A tryptophan, its broad indole ring set in a loop among polar residues, is the most distinctive feature of this site on the target, Ribonuclease H.

Target sequence: MQEKIIVFTDGGSRGNPGPAGIGVYITDGSGQEIYREHKFLGIKTNNESEYLALNLALNYLKKELKKPTALVFKLDSKLVVEQMNKNWQIKEDRLRALAEKNWKLLSSLPHSTCEIKHIPRAENKVADMLANQAMDVAQI

Starting design, a helical minibinder of 67 residues: ESFRDRLLRNPDFRHNIDAFADFLRPFRRELAAASGGEAAAVIRQALEDSRNLLEEFRDIIRGVAAQ

A model of the two together, with the target as the first chain:
Amino acid sequence: MQEKIIVFTDGGSRGNPGPAGIGVYITDGSGQEIYREHKFLGIKTNNESEYLALNLALNYLKKELKKPTALVFKLDSKLVVEQMNKNWQIKEDRLRALAEKNWKLLSSLPHSTCEIKHIPRAENKVADMLANQAMDVAQI
Amino acid sequence: ESFRDRLLRNPDFRHNIDAFADFLRPFRRELAAASGGEAAAVIRQALEDSRNLLEEFRDIIRGVAAQ
Repeated sequence: MQEKIIVFTDGGSRGNPGPAGIGVYITDGSGQEIYREHKFLGIKTNNESEYLALNLALNYLKKELKKPTALVFKLDSKLVVEQMNKNWQIKEDRLRALAEKNWKLLSSLPHSTCEIKHIPRAENKVADMLANQAMDVAQI
Repeated sequence: ESFRDRLLRNPDFRHNIDAFADFLRPFRRELAAASGGEAAAVIRQALEDSRNLLEEFRDIIRGVAAQ
């Protein structure tokens, strides 16, 4: 029975803006994989991609979470982490709209605790690989 | 169009410049309010945050340059 879920997300584009991909990697508290997914976004900026990666993870959790769960989100974008934690302002309307969608989804989840944390890029390898896979497949 | 023009028009570039300013603005207040031992921690955190933001800024510049 899992009471802690760790969510890794990453998003990026090749050329900013450019072809963009996102990756989601979800584990339990022991690091055992629960879910992975990647998605090509078309043409997006790096920041749009980061917010959309989190959105993909939140939509999965909204569908799959049935009981109160401790959630830890791990991202390698300091900017997105601080903006999602409401420590820093979001002045760009386009990005604020994405953050608002993510805040709504997050508030709708059955969670006992929720943390959004910044991690070094080297600790986000699986989500990074998935985002790159999405971009690689789309360019073939 | 020049690299400079593409960079200045990039919305991520503008967004991250604004985020850096928003990060720096409260730092002065936090440092002024910190007691002696707390001041060192405030400075250490600001240096780490600055490093992370500069890495993100570099990634934006590289992405624009790849166009």

Every structure and every effect on binding described here comes from a prediction model, not from an experiment. Each trial makes substitutions in the best binder so far, called the parent. The first parent is the starting design, which the model cannot place on the target with confidence.

## Trial 1: P11Y, D12H

P11Y and D12H put aromatic rings in place of a proline and an aspartate in helix 2, neither of which has known contacts yet. According to the prediction, the variant binds worse than the parent. Its placement is also uncertain, so contacts offer no explanation.

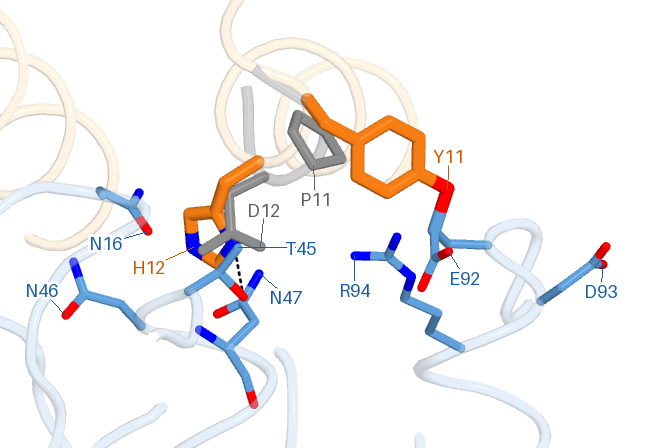
Binder substitutions D12H and P11Y, with old side chains in gray, new ones in orange, and target residues including N16, T45, N47 and E92 in blue. In every panel, a dashed line is a polar contact in that particular model; only those that persist from model to model count as bonds in the text.

## Trial 2: D12T, G63H

D12T removes a charge from helix 2, and G63H adds a side chain to helix 3. The variant loses predicted affinity. Neither design has a reliable pose, and the two effects cannot be separated.

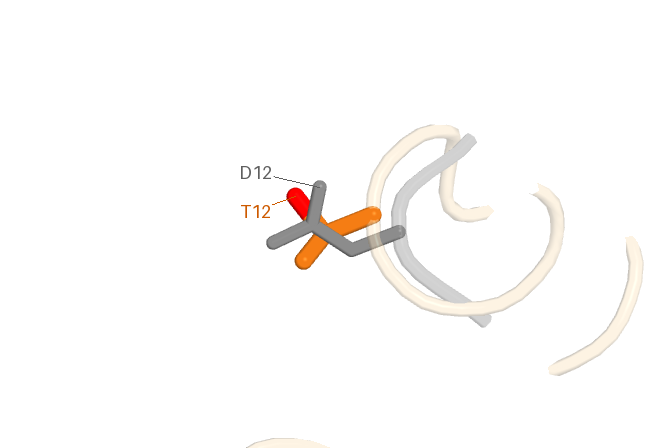
D12T, with the old binder laid onto the new pose and no target residue near enough to draw.

## Trial 3: F23I, E56A

F23I trades a ring in helix 2 for a branched side chain, while E56A trims an acid from helix 3. Computed against the parent, the outcome is negative for binding. The binder still has no settled position, leaving the cause open.

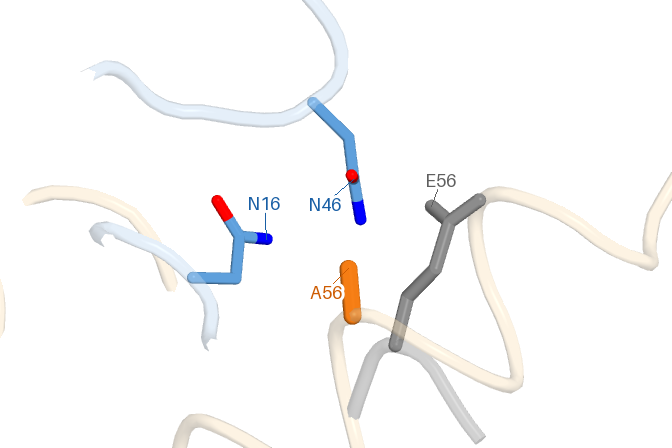
E56A near target N16 and N46, with the old binder laid onto the new pose.

## Trial 4: D12R, D49E, D59L

Three aspartates change: D12R reverses a charge in helix 2, while in helix 3 D49E lengthens an acid and D59L makes one hydrophobic. The combination is likely a setback. The binder becomes less negative, but no dependable interface links this to the result.

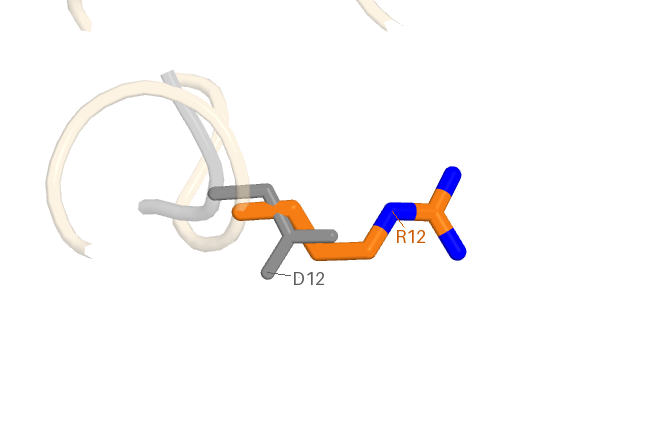
D12R, with the old binder overlaid on the new pose and no target residue in drawing range.

## Trial 5: Q67M

Q67M replaces the amide side chain of the binder's last residue with a thioether. With it in place, the target is predicted to be engaged worse than by the parent. Lost hydrogen-bonding capacity could matter, though neither pose is firm enough to tell.

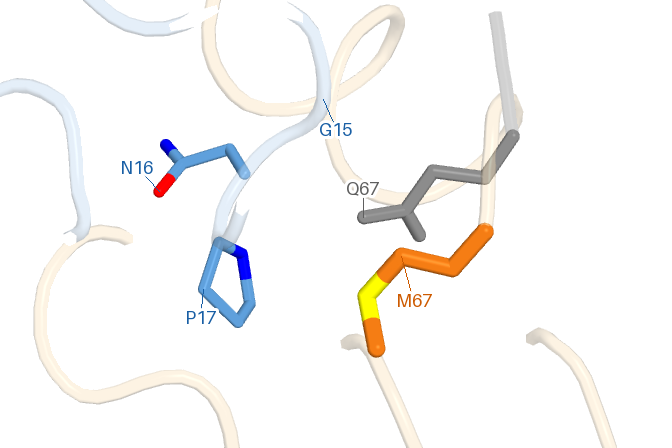
Q67M beside target G15, N16 and P17.

## Trial 6: F23M, E56Y, G63S

F23M puts a flexible side chain in helix 2, and E56Y and G63S add a phenol and a small hydroxyl group to helix 3. The model has this variant binding worse than the parent. It yields no trustworthy contacts to show why.

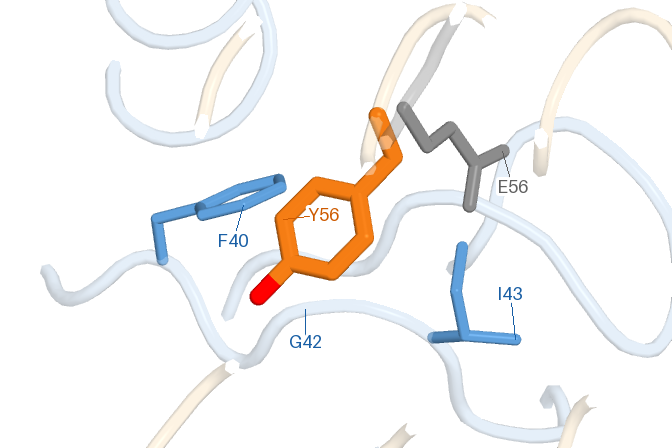
E56Y near target F40, G42 and I43, with the old binder laid onto the new pose.

## Trial 7: D59L

D59L now appears alone, exchanging a helix 3 carboxylate for a hydrocarbon of similar shape. The variant loses computed affinity. This suggests that the acid is useful, although the uncertain poses identify no partner for it.

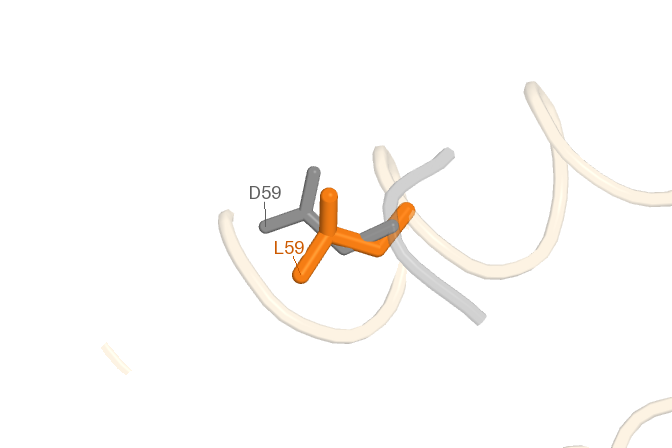
D59L, with the old binder superimposed on the new pose and no target residue close enough to show.

## Trial 8: N52A

N52A shrinks a helix 3 asparagine, whose contacts in the starting design are unknown, to alanine. Against the parent, the computed outcome is positive for binding.

The binder now takes a defined pose, with its A52 resting against target K78. A methyl group may fit beside the lysine's hydrocarbon stem more easily than a larger, polar amide does. N52A is carried forward into the new parent.

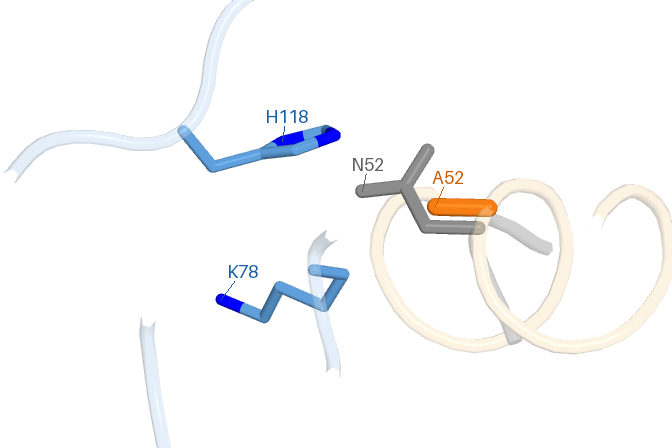
N52A with target K78 and H118.

## Trial 9: D18N, D49N, E55Y

D18N, D49N and E55Y remove three acids. In the parent, D18 lies against target K91 and near the like charge of target E92, D49 forms a salt bridge with target K78, and E55 grazes target R121.

The set is likely a setback, and the pose becomes uncertain again. Losing the K78 salt bridge plausibly outweighs any relief of repulsion near E92, but no substitution is tested alone.

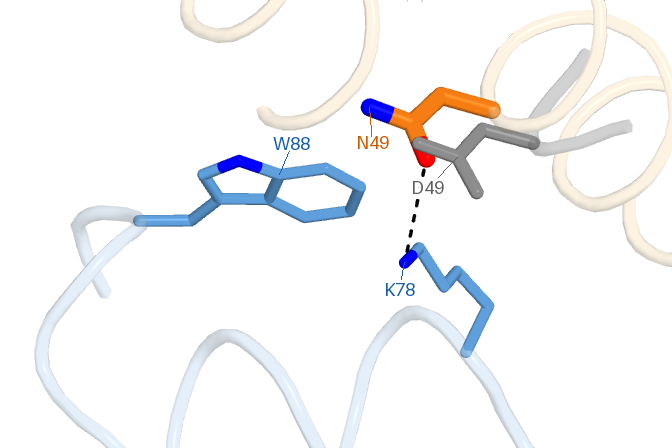
D49N with target K78 and W88.

## Trial 10: P11H, H15L, V64Q

P11H and V64Q alter marginal contacts, the first with target T45 and E92 and the second with target N16. H15L replaces a histidine that nestles among target L79, I90, E92 and L95 and hydrogen-bonds to target Q83.

With these in place, modelled engagement of the target is far worse than the parent's, and no clear pose remains. H15L is the natural suspect, since leucine can offer packing but neither the flat ring nor its hydrogen bond. The other two substitutions may contribute.

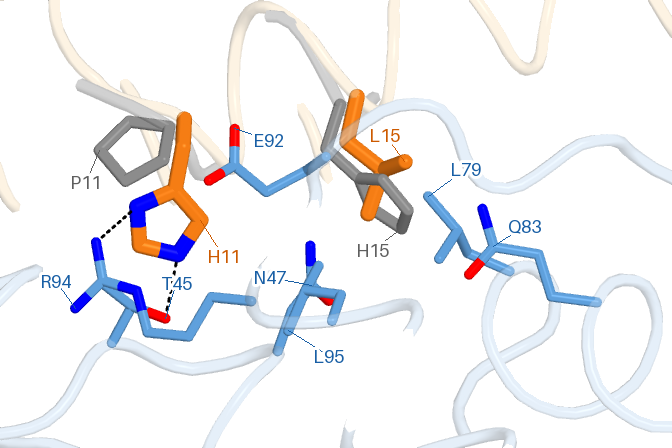
H15L and P11H among target residues including T45, L79, Q83, E92 and L95.

## Trial 11: N10Y

N10Y replaces a binder loop asparagine that hydrogen-bonds to the backbone of target N16. According to the prediction, the variant binds far worse than the parent.

The model can no longer place it reliably. A backbone hydrogen bond needs precise reach, and tyrosine is probably too long and bulky to stand in for the short amide.

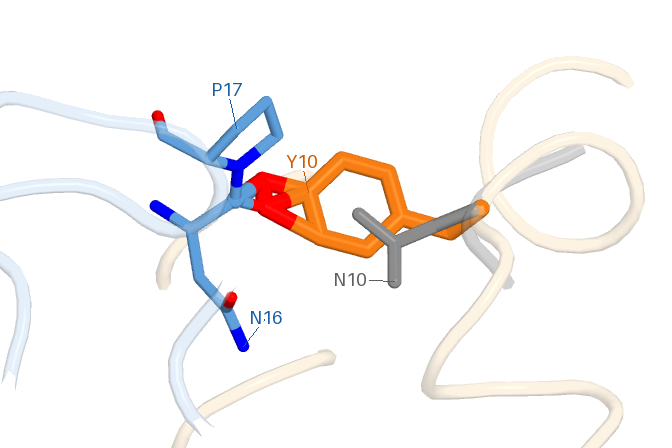
N10Y beside target N16 and P17.

## Trial 12: F23L, P26Q

F23L and P26Q both fall in helix 2. Binder F23 leans on the loop tryptophan, target W88, while binder P26 has no lasting contact with the target. The variant gains a great deal of predicted affinity.

L23 still meets W88, and Q26 adds a hydrogen bond to it. Elsewhere, binder H15 gains packing against target N47, and binder D18 loosens from target K91. Glutamine may help both through its new bond and by restoring the backbone NH that proline denies a helix, but the credit cannot be divided between the substitutions. Both are carried forward.

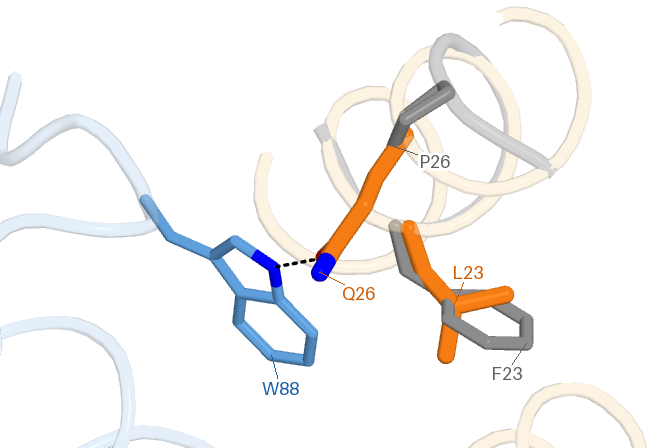
F23L and P26Q around target W88.

## Trial 13: S35T

S35T adds a methyl group to a binder loop residue that has no regular partner on the target. Computed against the parent, the outcome is about flat for binding. Threonine finds no partner either, which probably explains the indifference. The parent keeps S35.

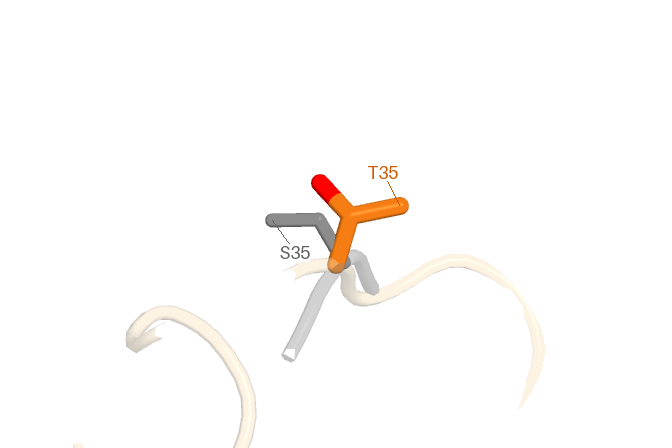
S35T, with no target residue near enough to draw.

## Trial 14: D12E, A52L, D59E

D12E, A52L and D59E each enlarge a side chain. Binder D12 hydrogen-bonds to target N16, T45 and N47 and to the backbone of N46 and N47. Binder A52 touches target K78, and binder D59 forms a salt bridge with target R121.

The combination is likely a large setback, and the pose loses definition. Charge is unchanged, which points to fit. Glutamate may overshoot the hydrogen-bond network that aspartate occupies, though crowding by leucine or a shifted salt bridge could also count.

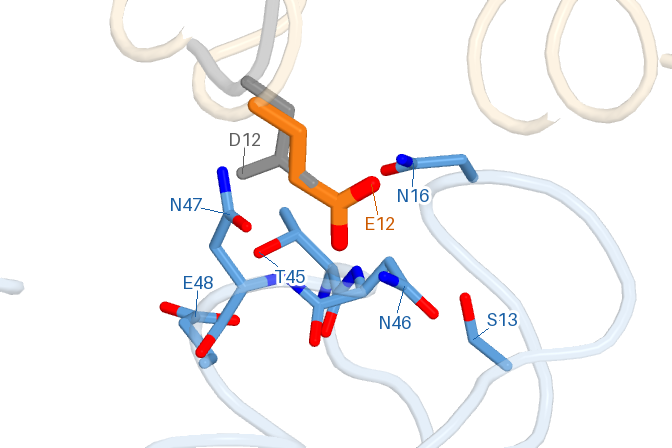
D12E near target N16, T45, N46 and N47, with the variant laid onto the earlier design's pose.

## Trial 15: D12P, D22E, A52S

D12P removes the same networked carboxylate, and A52S adds a hydroxyl beside target K78. D22E lengthens a helix 2 acid that lies against target W88 and hydrogen-bonds to the backbone of target Q89.

With all three in place, the target is expected to be engaged far worse than by the parent. No dependable pose emerges. Proline cannot reproduce the aspartate's hydrogen bonds, a plausible cause that this trial does not isolate.

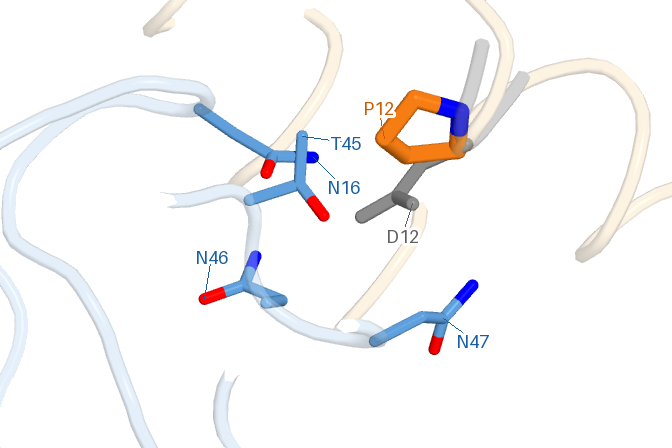
D12P with target N16, T45, N46 and N47.

## Trial 16: E56V, I60A, G63Y

E56V, I60A and G63Y run along helix 3. Binder E56 sits against target S77 and K78 and hydrogen-bonds to the backbone of K78 and L79. Binder I60 brushes target N16 and N47, and binder G63 shares a backbone-to-backbone hydrogen bond with target N16.

The prediction has the variant binding far worse than the parent, with no secure placement. Valine's side chain cannot accept hydrogen bonds, and tyrosine may prevent the close approach that glycine allows. Either could underlie the loss.

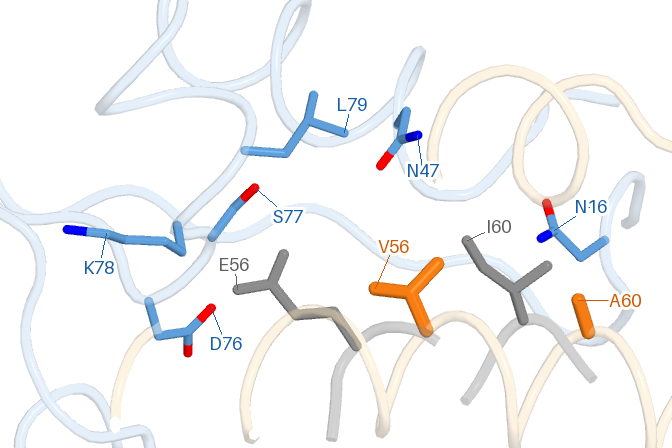
E56V and I60A with target N16, N47, D76, S77, K78 and L79.

## Trial 17: D18H, L23F, S50F

D18H replaces an acid that only skims target K91, L23F restores the original ring at a position touching target W88, and S50F changes a helix 3 serine with no persistent target contact. The variant gains predicted affinity.

H18 packs against K91, F23 stays on W88, and F50 remains off the interface. Binder D12 gains packing on target N16, and binder E55 forms a salt bridge with target R121. Binder H15, A52 and L53 lose their packing on target N47, K78 and L79, respectively.

Histidine may suit the lysine's stem while removing a negative charge near target E92, though its share of the gain is unknown. The return of F23 suggests that leucine was not essential in trial 12. All three substitutions are kept.

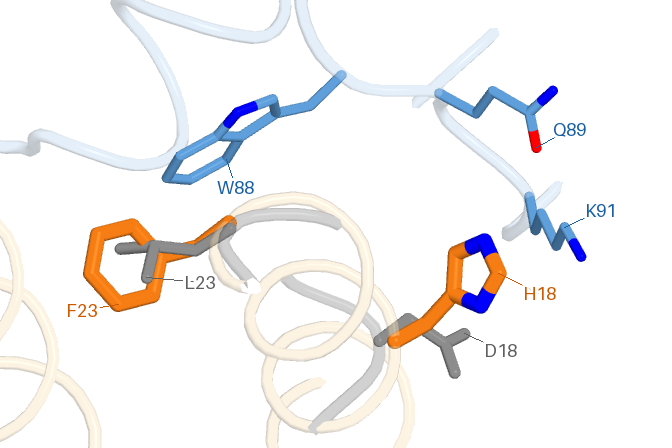
D18H and L23F with target W88, Q89 and K91.

## The resulting design

The trial 17 variant is the best overall and is predicted to bind far better than the start, from which it differs by D18H, P26Q, S50F and N52A.

Final sequence: ESFRDRLLRNPDFRHNIHAFADFLRQFRRELAAASGGEAAAVIRQALEDFRALLEEFRDIIRGVAAQ

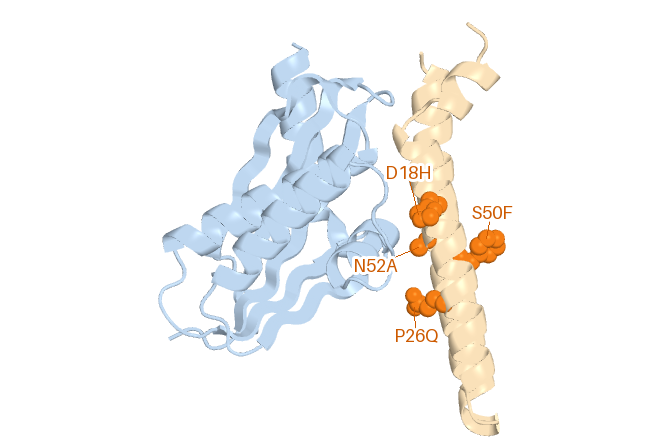
The whole final complex, with the target in pale blue, the binder in pale orange and the side chains that differ from the start as orange spheres.

## What this target wants

The predictions favor short polar side chains against the target's N16 and T45 to N47, supplied by the binder's asparagines at 10 and 16 and aspartate at 12. Along helix 2, they favor histidine at 15, which combines packing with a hydrogen bond to target Q83. Binder R14 pairs with target E92, and binder H18 lies on target K91. Target W88 is surrounded by binder A19, D22, L53, a phenylalanine or leucine at 23, and a hydrogen-bonding glutamine at 26.

On helix 3, the models favor acids: binder D49 for target K78, E55 and D59 for target R121, and E56 for the backbone of target K78 and L79. They also favor alanine over asparagine at 52, perhaps for its small size, since its own contact does not persist. Binder G63 and Q67 complete the interface with hydrogen bonds to the backbone of target N16 and P17.

The clearest substitutions to avoid are N10Y, D59L and Q67M, each predicted to weaken binding alone. Changes at binder positions 12, 15, 56 and 63 also fare badly, though only tested in combinations. Overall, the predictions favor preserving the length and chemistry of the hydrogen-bonding side chains while adding contacts around target W88 and K91.